# Side-chain preferences at a nanobody interface with SUFU

The surface that this nanobody covers on its target, the Suppressor of fused protein (SUFU) from Bradyrhizobium, comprises a helix, the loop that follows it and a nearby strand. The binder's CDR1 and CDR2 loops meet the helix and its exit, while CDR3 pairs with the strand through backbone hydrogen bonds.

Target sequence: MGESFGKSFTVVEATGDDGETQVWLAVAKPSQALTLVLSAVPEGWTAEVLSVGLTPKQQRMFEELNLEPGDVHRLDKA

Starting nanobody: QWQLVESGGGLVQAGGSLRLSCTASGFTFPINAMGWYRQTAGNEREWVAFIDQYGRTNYADSVKGRFTISRDNAKNTVYLQMNSLKPEDTAVYYCAALSRASPSDPYTYRWYWGQGTPVTVSS

A model of the two together, with the target as the first chain:
């Protein structure tokens, strides 16, 4: 049985060594999403899956980005 | 402008081994991760393995213990050592690289895919 990133997305919060946080969207299952987001931030950052969903604004942005399985996107501050 | 060049595919008997290589060049931004996925005729693509710039790896359950991914960061090259090959491993294997999507978008990282290298495992 093969594996894929899946078609849903995961919201991840990455936290830096100075306490800075970033919110990321990954088109991947939660376990894969953590690794993918950590690949895009500096070494030593930590990451955590968030249980919250996207706001309507974020959902529209996600749809416009045409993200594909495996992609990651850092959400802007509102 | 960017390229991903795969090599090492071919025909091998079940139980045999192959080593795939892929070299990335021409990327504007650093490569955050590299990996492989495969596709058989009439089926969805499936991830096989990936390795990030810090050496963290992720493997599909179907290949754990048989395949090993590694990276030479100085050469922007990823390798997939495939041991104990089975007929169900027959597929086109695609190299992939995760990198920042554009100069005007610092927020999106996207996978870029090579042309693929066919692997056939005969019983």
């Amino acid at each position: 049985m093969g594996e894929s990133f899946g078609k849903s997305f995961t919201v991840v919060e990455a936290t830096g060594d100075d306490g800075e946080t970033q919110v990321w969207l990954a088109v991947a299952k939660p376990s894969q999403a953590l690794t993918l987001v950590l690949s895009a931030v500096p070494e030593g950052w930590t990451a955590e899956v968030l249980s919250v969903g996207l706001t309507p604004k974020q959902q529209r942005m996600f749809e416009e980005l045409n993200l594909e399985p495996g992609d990651v996107h850092r959400l802007d501050k509102a | 402008q960017w390229q991903l060049v795969e090599s090492g595919g071919g025909l091998v008997q079940a139980g045999g081994s192959l080593r795939l290589s892929c070299t990335a060049s021409g990327f504007t931004f650093p490569i955050n991760a590299m990996g492989w996925y495969r596709q058989t005729a009439g089926n969805e693509r499936e991830w096989v393995a990936f390795i990030d710039q810090y050496g963290r790896t992720n493997y599909a359950d179907s290949v754990k213990g048989r395949f090993t991914i590694s990276r030479d960061n100085a050469k922007n090259t990823v390798y997939l050592q495939m041991n104990s090959l089975k007929p169900e491993d027959t597929a086109v294997y695609y190299c992939a690289a995760l990198s920042r999507a554009s100069p005007s978008d610092p927020y999106t990282y996207r996978w870029y895919w090579g042309q693929g290298t066919p692997v056939t495992v005969s019983s």

Residues are numbered sequentially along each chain, without an antibody numbering scheme. All structures are computed, and every effect described reflects how a predicted interface is rated, not a measurement. Each trial mutates the best design so far, called the incumbent, and is compared with it.

## The helix face and the strand edge

Trial 1 makes Asp52Gly in CDR2, removing a side chain that rests against Ser39 of the target helix. The modelled interface deteriorates sharply. The variant cannot be placed on the target with confidence, so its contacts are unknown; possibly the aspartate holds CDR2 in a shape that flexible glycine cannot maintain.

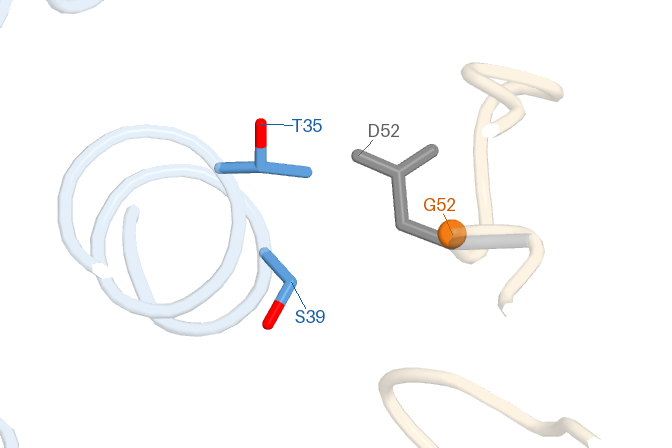
Asp52Gly laid onto the incumbent's pose near target Thr35 and Ser39, with old side chains gray, new ones orange and target residues blue in all close-ups. Here and below, any dashes link polar atoms that lie close in one sampled model; the discussion ignores those that don't recur across predictions.

Trial 2 introduces Tyr107Trp in CDR3, where the tyrosine lies against target Arg74 and pairs with its backbone. Predicted affinity rises, and the variant becomes the incumbent. Tryptophan keeps these interactions, reaches target Lys77 and adds a hydrogen bond from its own backbone to target His73. The larger ring probably covers more of the long aliphatic stems of the arginine and lysine.

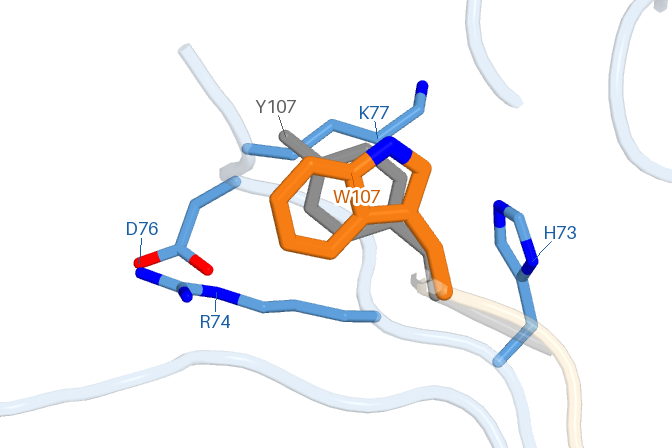
Tyr107Trp beside target His73, Arg74, Asp76 and Lys77.

Trial 3 combines Arg56Tyr and Arg110Lys. Arg56 in CDR2 touches target Leu38 and bonds to its backbone, while Arg110 in CDR3 forms a salt bridge with target Asp71 and bonds to the target backbone at Leu65 and Asn66. The pair is predicted to weaken binding. Tyr56 only grazes target Thr35, Lys110 keeps the salt bridge but loses Leu65, and binder Trp107 loses its bond to target His73. The missing hydrogen bonds may be responsible, although neither mutation is isolated.

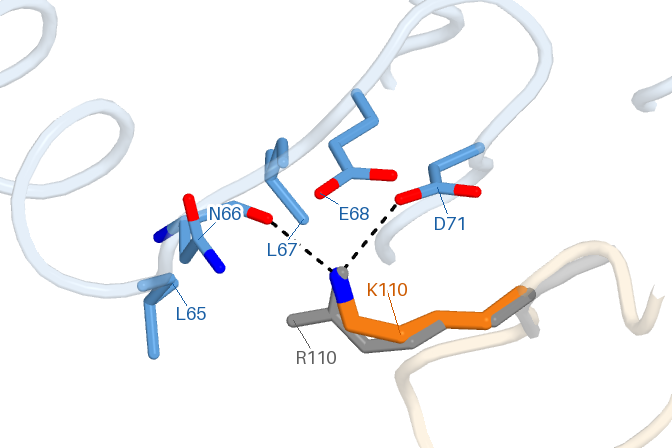
Arg110Lys with target Asp71 and the loop from Leu65 to Glu68.

Trial 4 places Asn58Arg in CDR2, where the asparagine makes only glancing contact with target Ser31, Gln32 and Thr35. The variant is expected to be a much weaker binder. Arginine bonds to Thr35, but binder Asn32 and Phe50 lose their packing against target Ser39 and Leu36, respectively. Accommodating the long side chain seems to disturb the fit along the helix.

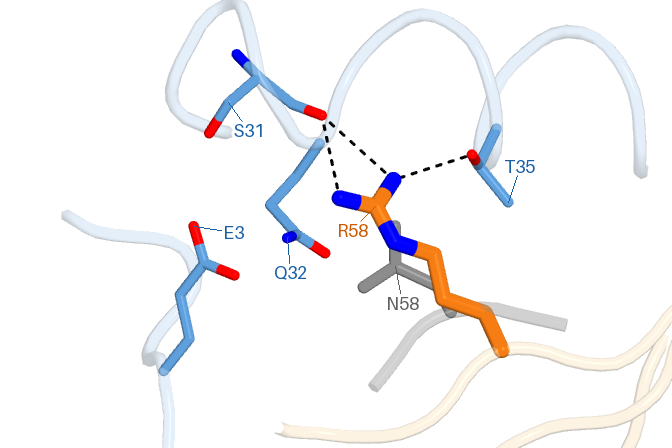
Asn58Arg among target Glu3, Ser31, Gln32 and Thr35.

## Around the end of the helix

In trial 5, Asn32His alters a CDR1 residue that sits against target Ser39 and hydrogen-bonds to its backbone. The mutation is predicted to be neutral and is not retained. Histidine reproduces these interactions, presumably because a ring nitrogen can replace the amide as a donor.

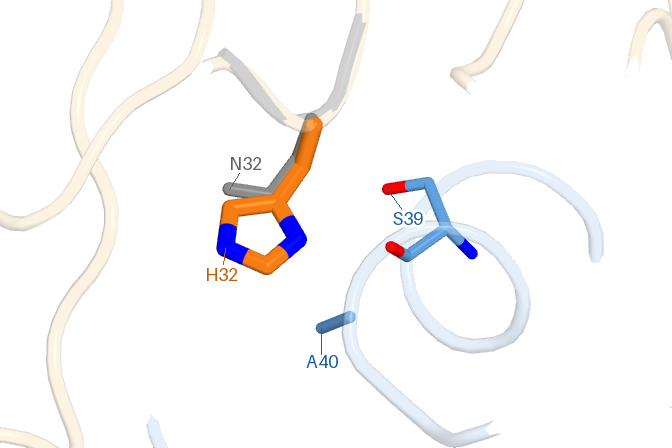
Asn32His next to target Ser39 and Ala40.

Trial 6 tests Tyr54Thr in CDR2, where the tyrosine leans on target Glu43 and bonds to the target backbone at Val41 and Glu43. Predicted affinity is essentially unchanged, and the incumbent stands. Threonine still touches Glu43 but forms neither bond, suggesting that these bonds offer little advantage over bonds to water.

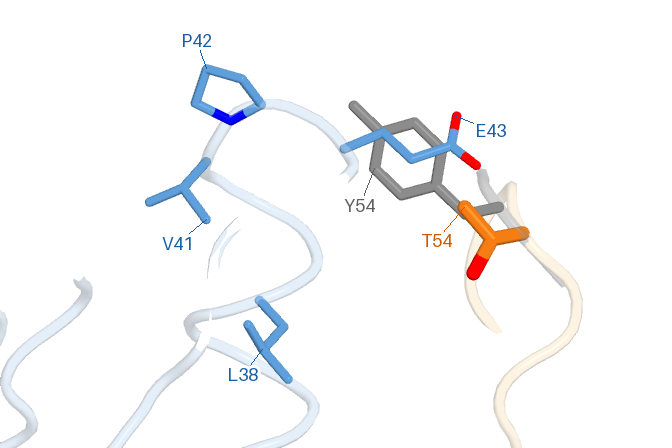
Tyr54Thr with target Leu38, Val41, Pro42 and Glu43.

Trial 7 makes Tyr109Ala in CDR3, where the ring nestles among target Trp24, Ala40 and Val72 and the backbone pairs with Val72. The modelled interface holds about level, so tyrosine stays. Alanine keeps only the backbone bond, while binder Glu46 and Asp61 gain contacts with target Glu3. Either those gains compensate, or the tyrosine side chain contributes little on balance.

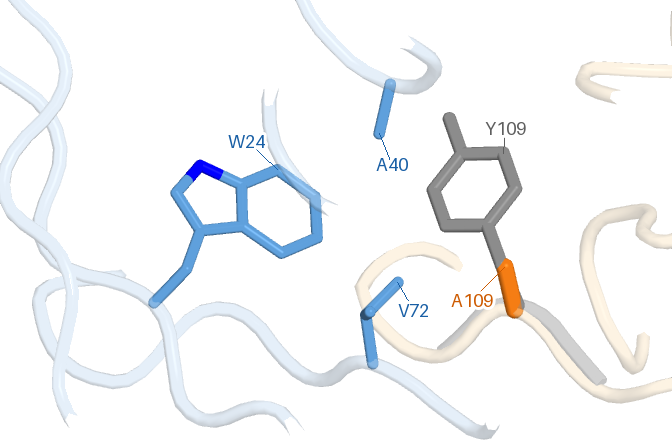
Tyr109Ala facing target Trp24, Ala40 and Val72.

Trial 8 applies Asp52Gln to the CDR2 aspartate beside target Ser39. Predicted affinity falls steeply. Glutamine still touches Ser39 and adds a bond to the backbone of target Leu38, but the nanobody shifts and its Asn32 loses hold of Ser39. The new bond apparently comes at the expense of the wider arrangement.

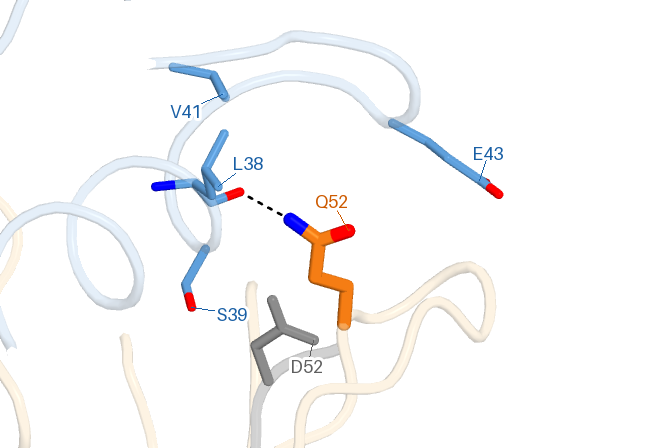
Asp52Gln near target Leu38, Ser39, Val41 and Glu43.

## CDR3 along the strand

Trial 9 joins Tyr109Phe with Arg110Lys. The tyrosine contacts target Trp24, Ala40 and Val72, and the arginine engages target Asp71, Leu65 and Asn66. Together the mutations are predicted to strengthen binding, and both join Trp107 in the incumbent. Phe109 remains against Trp24 and Ala40, Lys110 preserves the arginine's interactions, and binder Trp107 now also meets Trp24. Shedding a hydroxyl may suit this nonpolar patch, but the credit belongs to the pair.

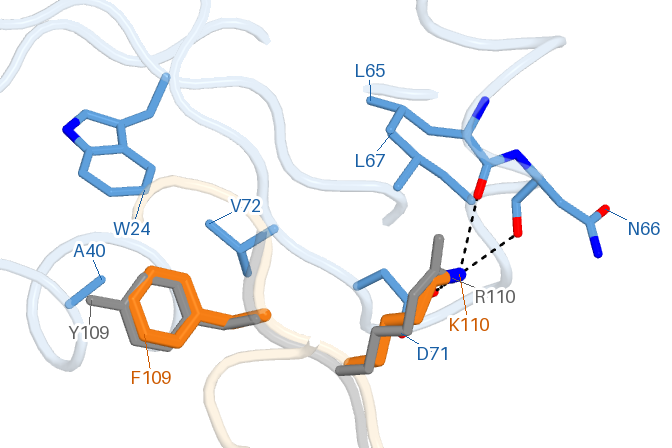
Tyr109Phe and Arg110Lys with target Trp24, Ala40, Leu65, Asn66, Asp71 and Val72.

In trial 10, Trp107Ser replaces the ring that spans target Trp24, Arg74 and Lys77. The mutation is predicted to be deleterious. Serine keeps the backbone pairing and adds a side-chain hydrogen bond to Arg74, but loses Trp24, Lys77 and the bond to target His73. A small polar group seems a poor substitute for broad aromatic coverage.

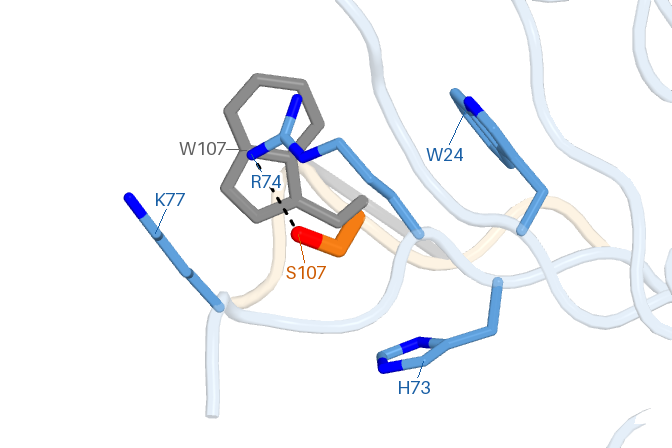
Trp107Ser beside target Trp24, His73, Arg74 and Lys77.

Trial 11 introduces Trp111Thr. This CDR3 tryptophan lies against target Leu36 and Gly70, bonds to the Gly70 backbone, and uses its own backbone to bond to target Asp71. The modelled interface improves, and Thr111 is carried forward. Threonine gives up Leu36 but keeps the rest. Elsewhere, binder Arg56 loses its packing against target Leu38, and framework Tyr37 exchanges contact with target Phe5 for a hydrogen bond to target Gln32. The smaller residue may let the framework settle against the helix.

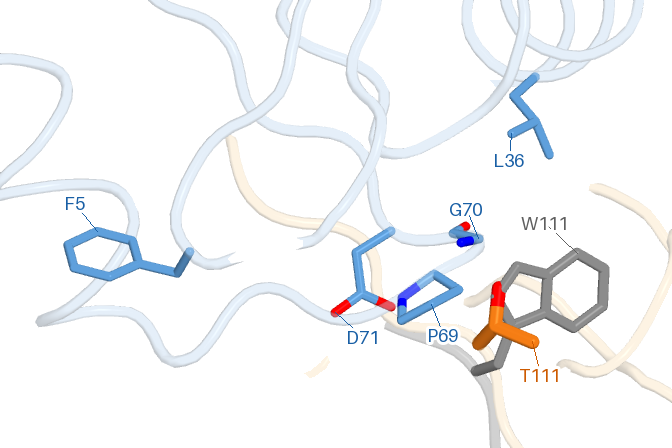
Trp111Thr among target Phe5, Leu36, Pro69, Gly70 and Asp71.

Trial 12 makes Phe109Gln within the patch formed by target Trp24, Ala40 and Val72. Predicted affinity falls. Glutamine bonds to target Ser39 and the backbone of target Leu36, but it leaves Trp24, binder Phe50 loses its helix contacts, and binder Asn32 loses its bond to Ser39. Since alanine is tolerated in an earlier incumbent, disruption by the polar amide is a likelier cause than loss of the ring alone.

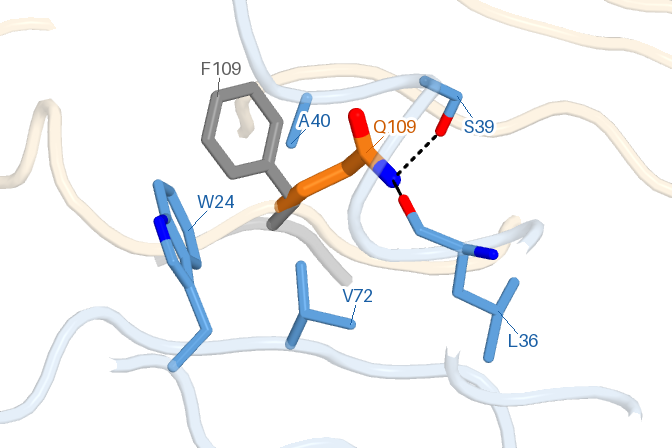
Phe109Gln with target Trp24, Leu36, Ser39, Ala40 and Val72.

## The CDR loops across helix and strand

Trial 13 pairs Arg56Ile with Trp107Val. The arginine bonds to the backbone of target Leu38, and the tryptophan covers target Trp24, Arg74 and Lys77. The result is expected to be a weaker binder. Ile56 makes no lasting contact, and Val107 retains only its interactions with Arg74. Both shorter side chains probably lack the necessary reach, though their effects cannot be separated.

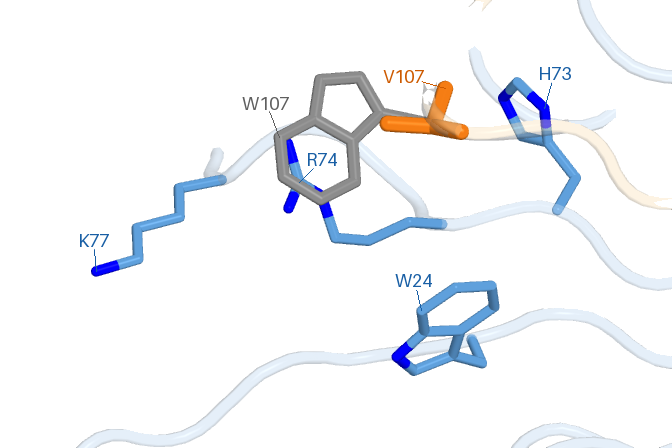
Trp107Val near target Trp24, His73, Arg74 and Lys77.

Trial 14 combines Gln53Asn and Lys110His. Gln53 in CDR2 bonds to the backbone of target Ser39, while Lys110 engages target Asp71 and the backbone of target Asn66. The modelled interface deteriorates. Asn53 has no stable partner, and His110 hydrogen-bonds to Asp71 without the salt bridge or the Asn66 bond. Reduced reach at either site, or histidine's mostly uncharged state, could account for this.

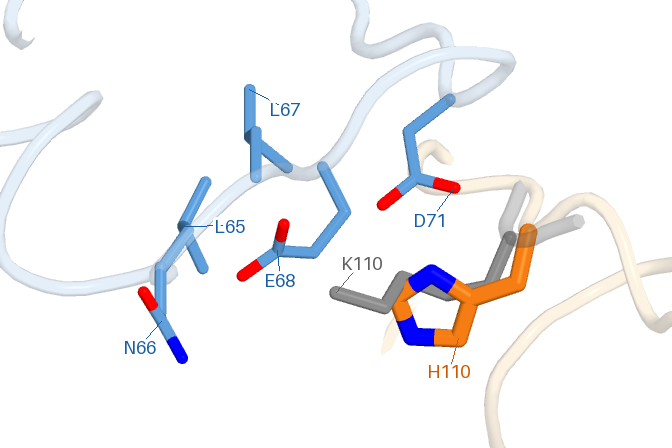
Lys110His beside target Asp71 and the loop from Leu65 to Glu68.

In trial 15, Asn32Tyr changes the CDR1 residue that bonds to the backbone of target Ser39. Binding is predicted to weaken. Tyrosine still touches Ser39, but the hydrogen bond disappears. Given that histidine keeps the bond and is tolerated, the position appears to favor a compact, well-placed donor.

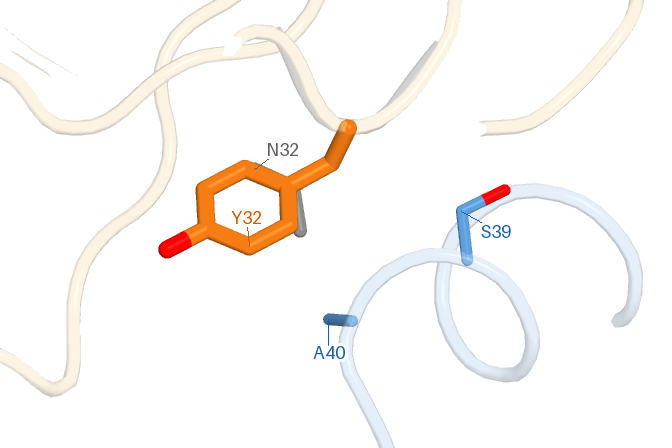
Asn32Tyr next to target Ser39 and Ala40.

Trial 16 makes Trp107His and Lys110Tyr, replacing the ring over target Trp24, Arg74 and Lys77 and the charge paired with target Asp71. The combination is predicted to be deleterious. His107 loses only Trp24, whereas Tyr110 rests on Asp71 with neither a salt bridge nor a bond to target Asn66. Loss of the charge is a plausible cause, but the smaller ring at position 107 may contribute.

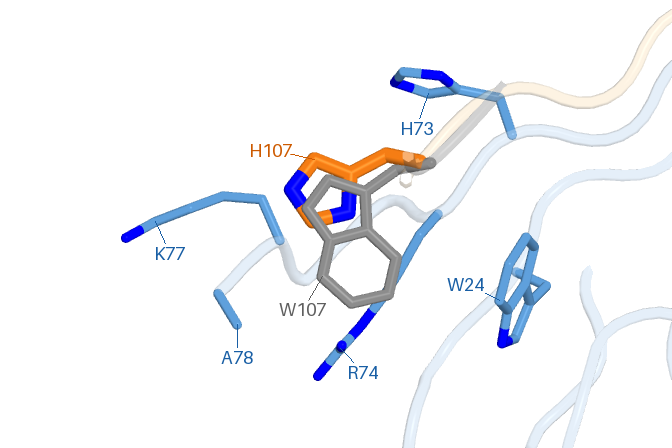
Trp107His with target Trp24, His73, Arg74, Lys77 and Ala78.

Trial 17 introduces Ala33Pro in CDR1, where the alanine scarcely reaches target Ser39. Predicted affinity drops by a large margin. Proline presses against Ser39, while binder Asn32 loses its contacts there and binder Tyr54 loses its bond to target Val41. The rigid ring probably reshapes the loop or crowds its neighbor away from the helix.

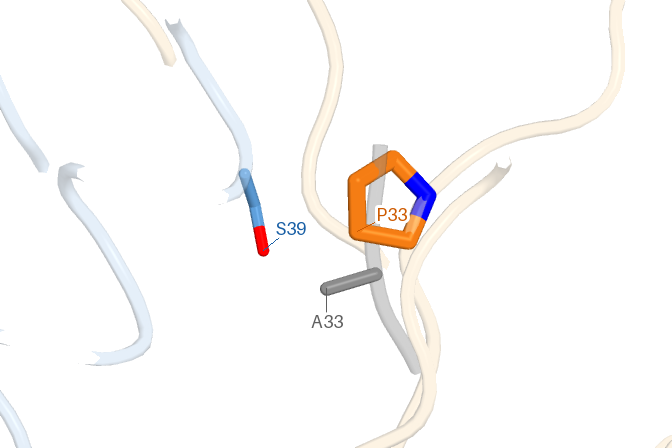
Ala33Pro beside target Ser39.

Trial 18 tests Asp52His at the CDR2 position that abuts target Ser39. The mutation is predicted to weaken binding greatly. Histidine finds no consistent partner, the nanobody moves, and its Asn32, Gln53 and Tyr54 lose bonds to the target backbone at Ser39 or Val41. The aspartate's modest direct contact does not explain such sensitivity, which suggests a role in organizing the surrounding loops.

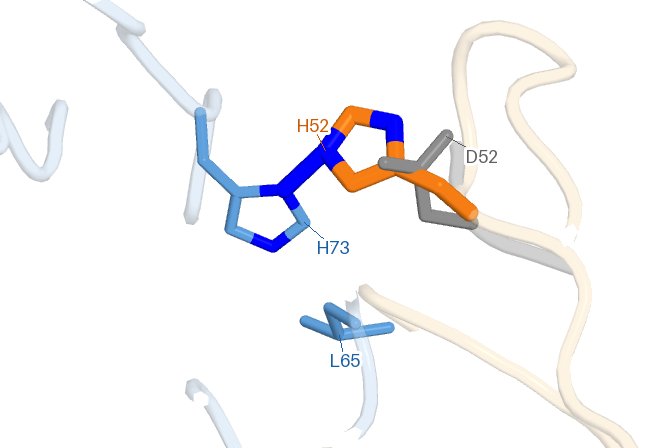
Asp52His with the earlier binder laid onto the new pose, showing target Leu65 and His73.

Trial 19 joins Asn32Lys with Tyr54Arg. The asparagine bonds to the target backbone at Ser39, and the tyrosine does so at Val41 and Glu43. The modelled interface deteriorates. Arg54 gains a salt bridge with Glu43, but Lys32 moves to target Ala40, the original bonds vanish, and binder Gln53 and Lys110 also lose bonds to the target backbone. The new charge pair seems unable to offset these losses, which cannot be assigned to one mutation.

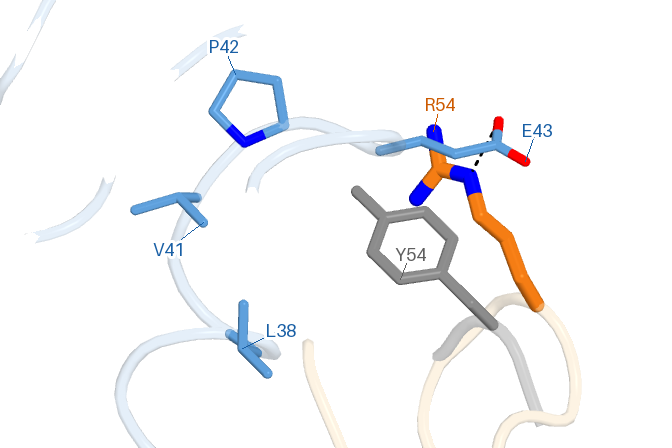
Tyr54Arg near target Leu38, Val41, Pro42 and Glu43.

## The interface as a whole

The best design is the incumbent established in trial 11, carrying Tyr107Trp, Tyr109Phe, Arg110Lys and Trp111Thr, all in CDR3. Its interface is modelled with confidence, and it is expected to be a much stronger binder than the starting nanobody.

Final nanobody: QWQLVESGGGLVQAGGSLRLSCTASGFTFPINAMGWYRQTAGNEREWVAFIDQYGRTNYADSVKGRFTISRDNAKNTVYLQMNSLKPEDTAVYYCAALSRASPSDPWTFKTYWGQGTPVTVSS

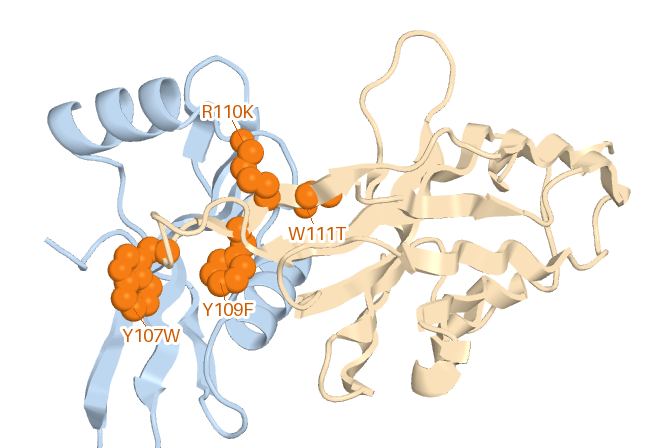
The final complex, with the target pale blue, the binder pale orange and side chains that differ from the start as orange spheres.

Along the target strand, the predictions favor a CDR3 that pairs with the backbone of target Val72 and Arg74. Binder position 107 does best with a broad aromatic ring covering target Trp24, Arg74 and Lys77, and position 111 does better with threonine than tryptophan, while still bonding to target Gly70. Position 109 suits phenylalanine and tolerates alanine, but disfavors glutamine. Position 110 appears to prefer a positive charge facing target Asp71, although that evidence comes entirely from paired mutations.

At the helix, the predictions favor preserving the arrangement around target Ser39: aspartate at binder position 52, a compact donor such as asparagine or histidine at 32, and alanine at 33. Binder Gln53 and Arg56, which reach the target backbone, are probably worth keeping, whereas position 54 accepts threonine. The changes most clearly to avoid are replacement of binder Asp52, proline at 33 and arginine at 58. On this surface, a new local contact is predicted to be a poor trade when it unseats the neighboring residues that hold the helix.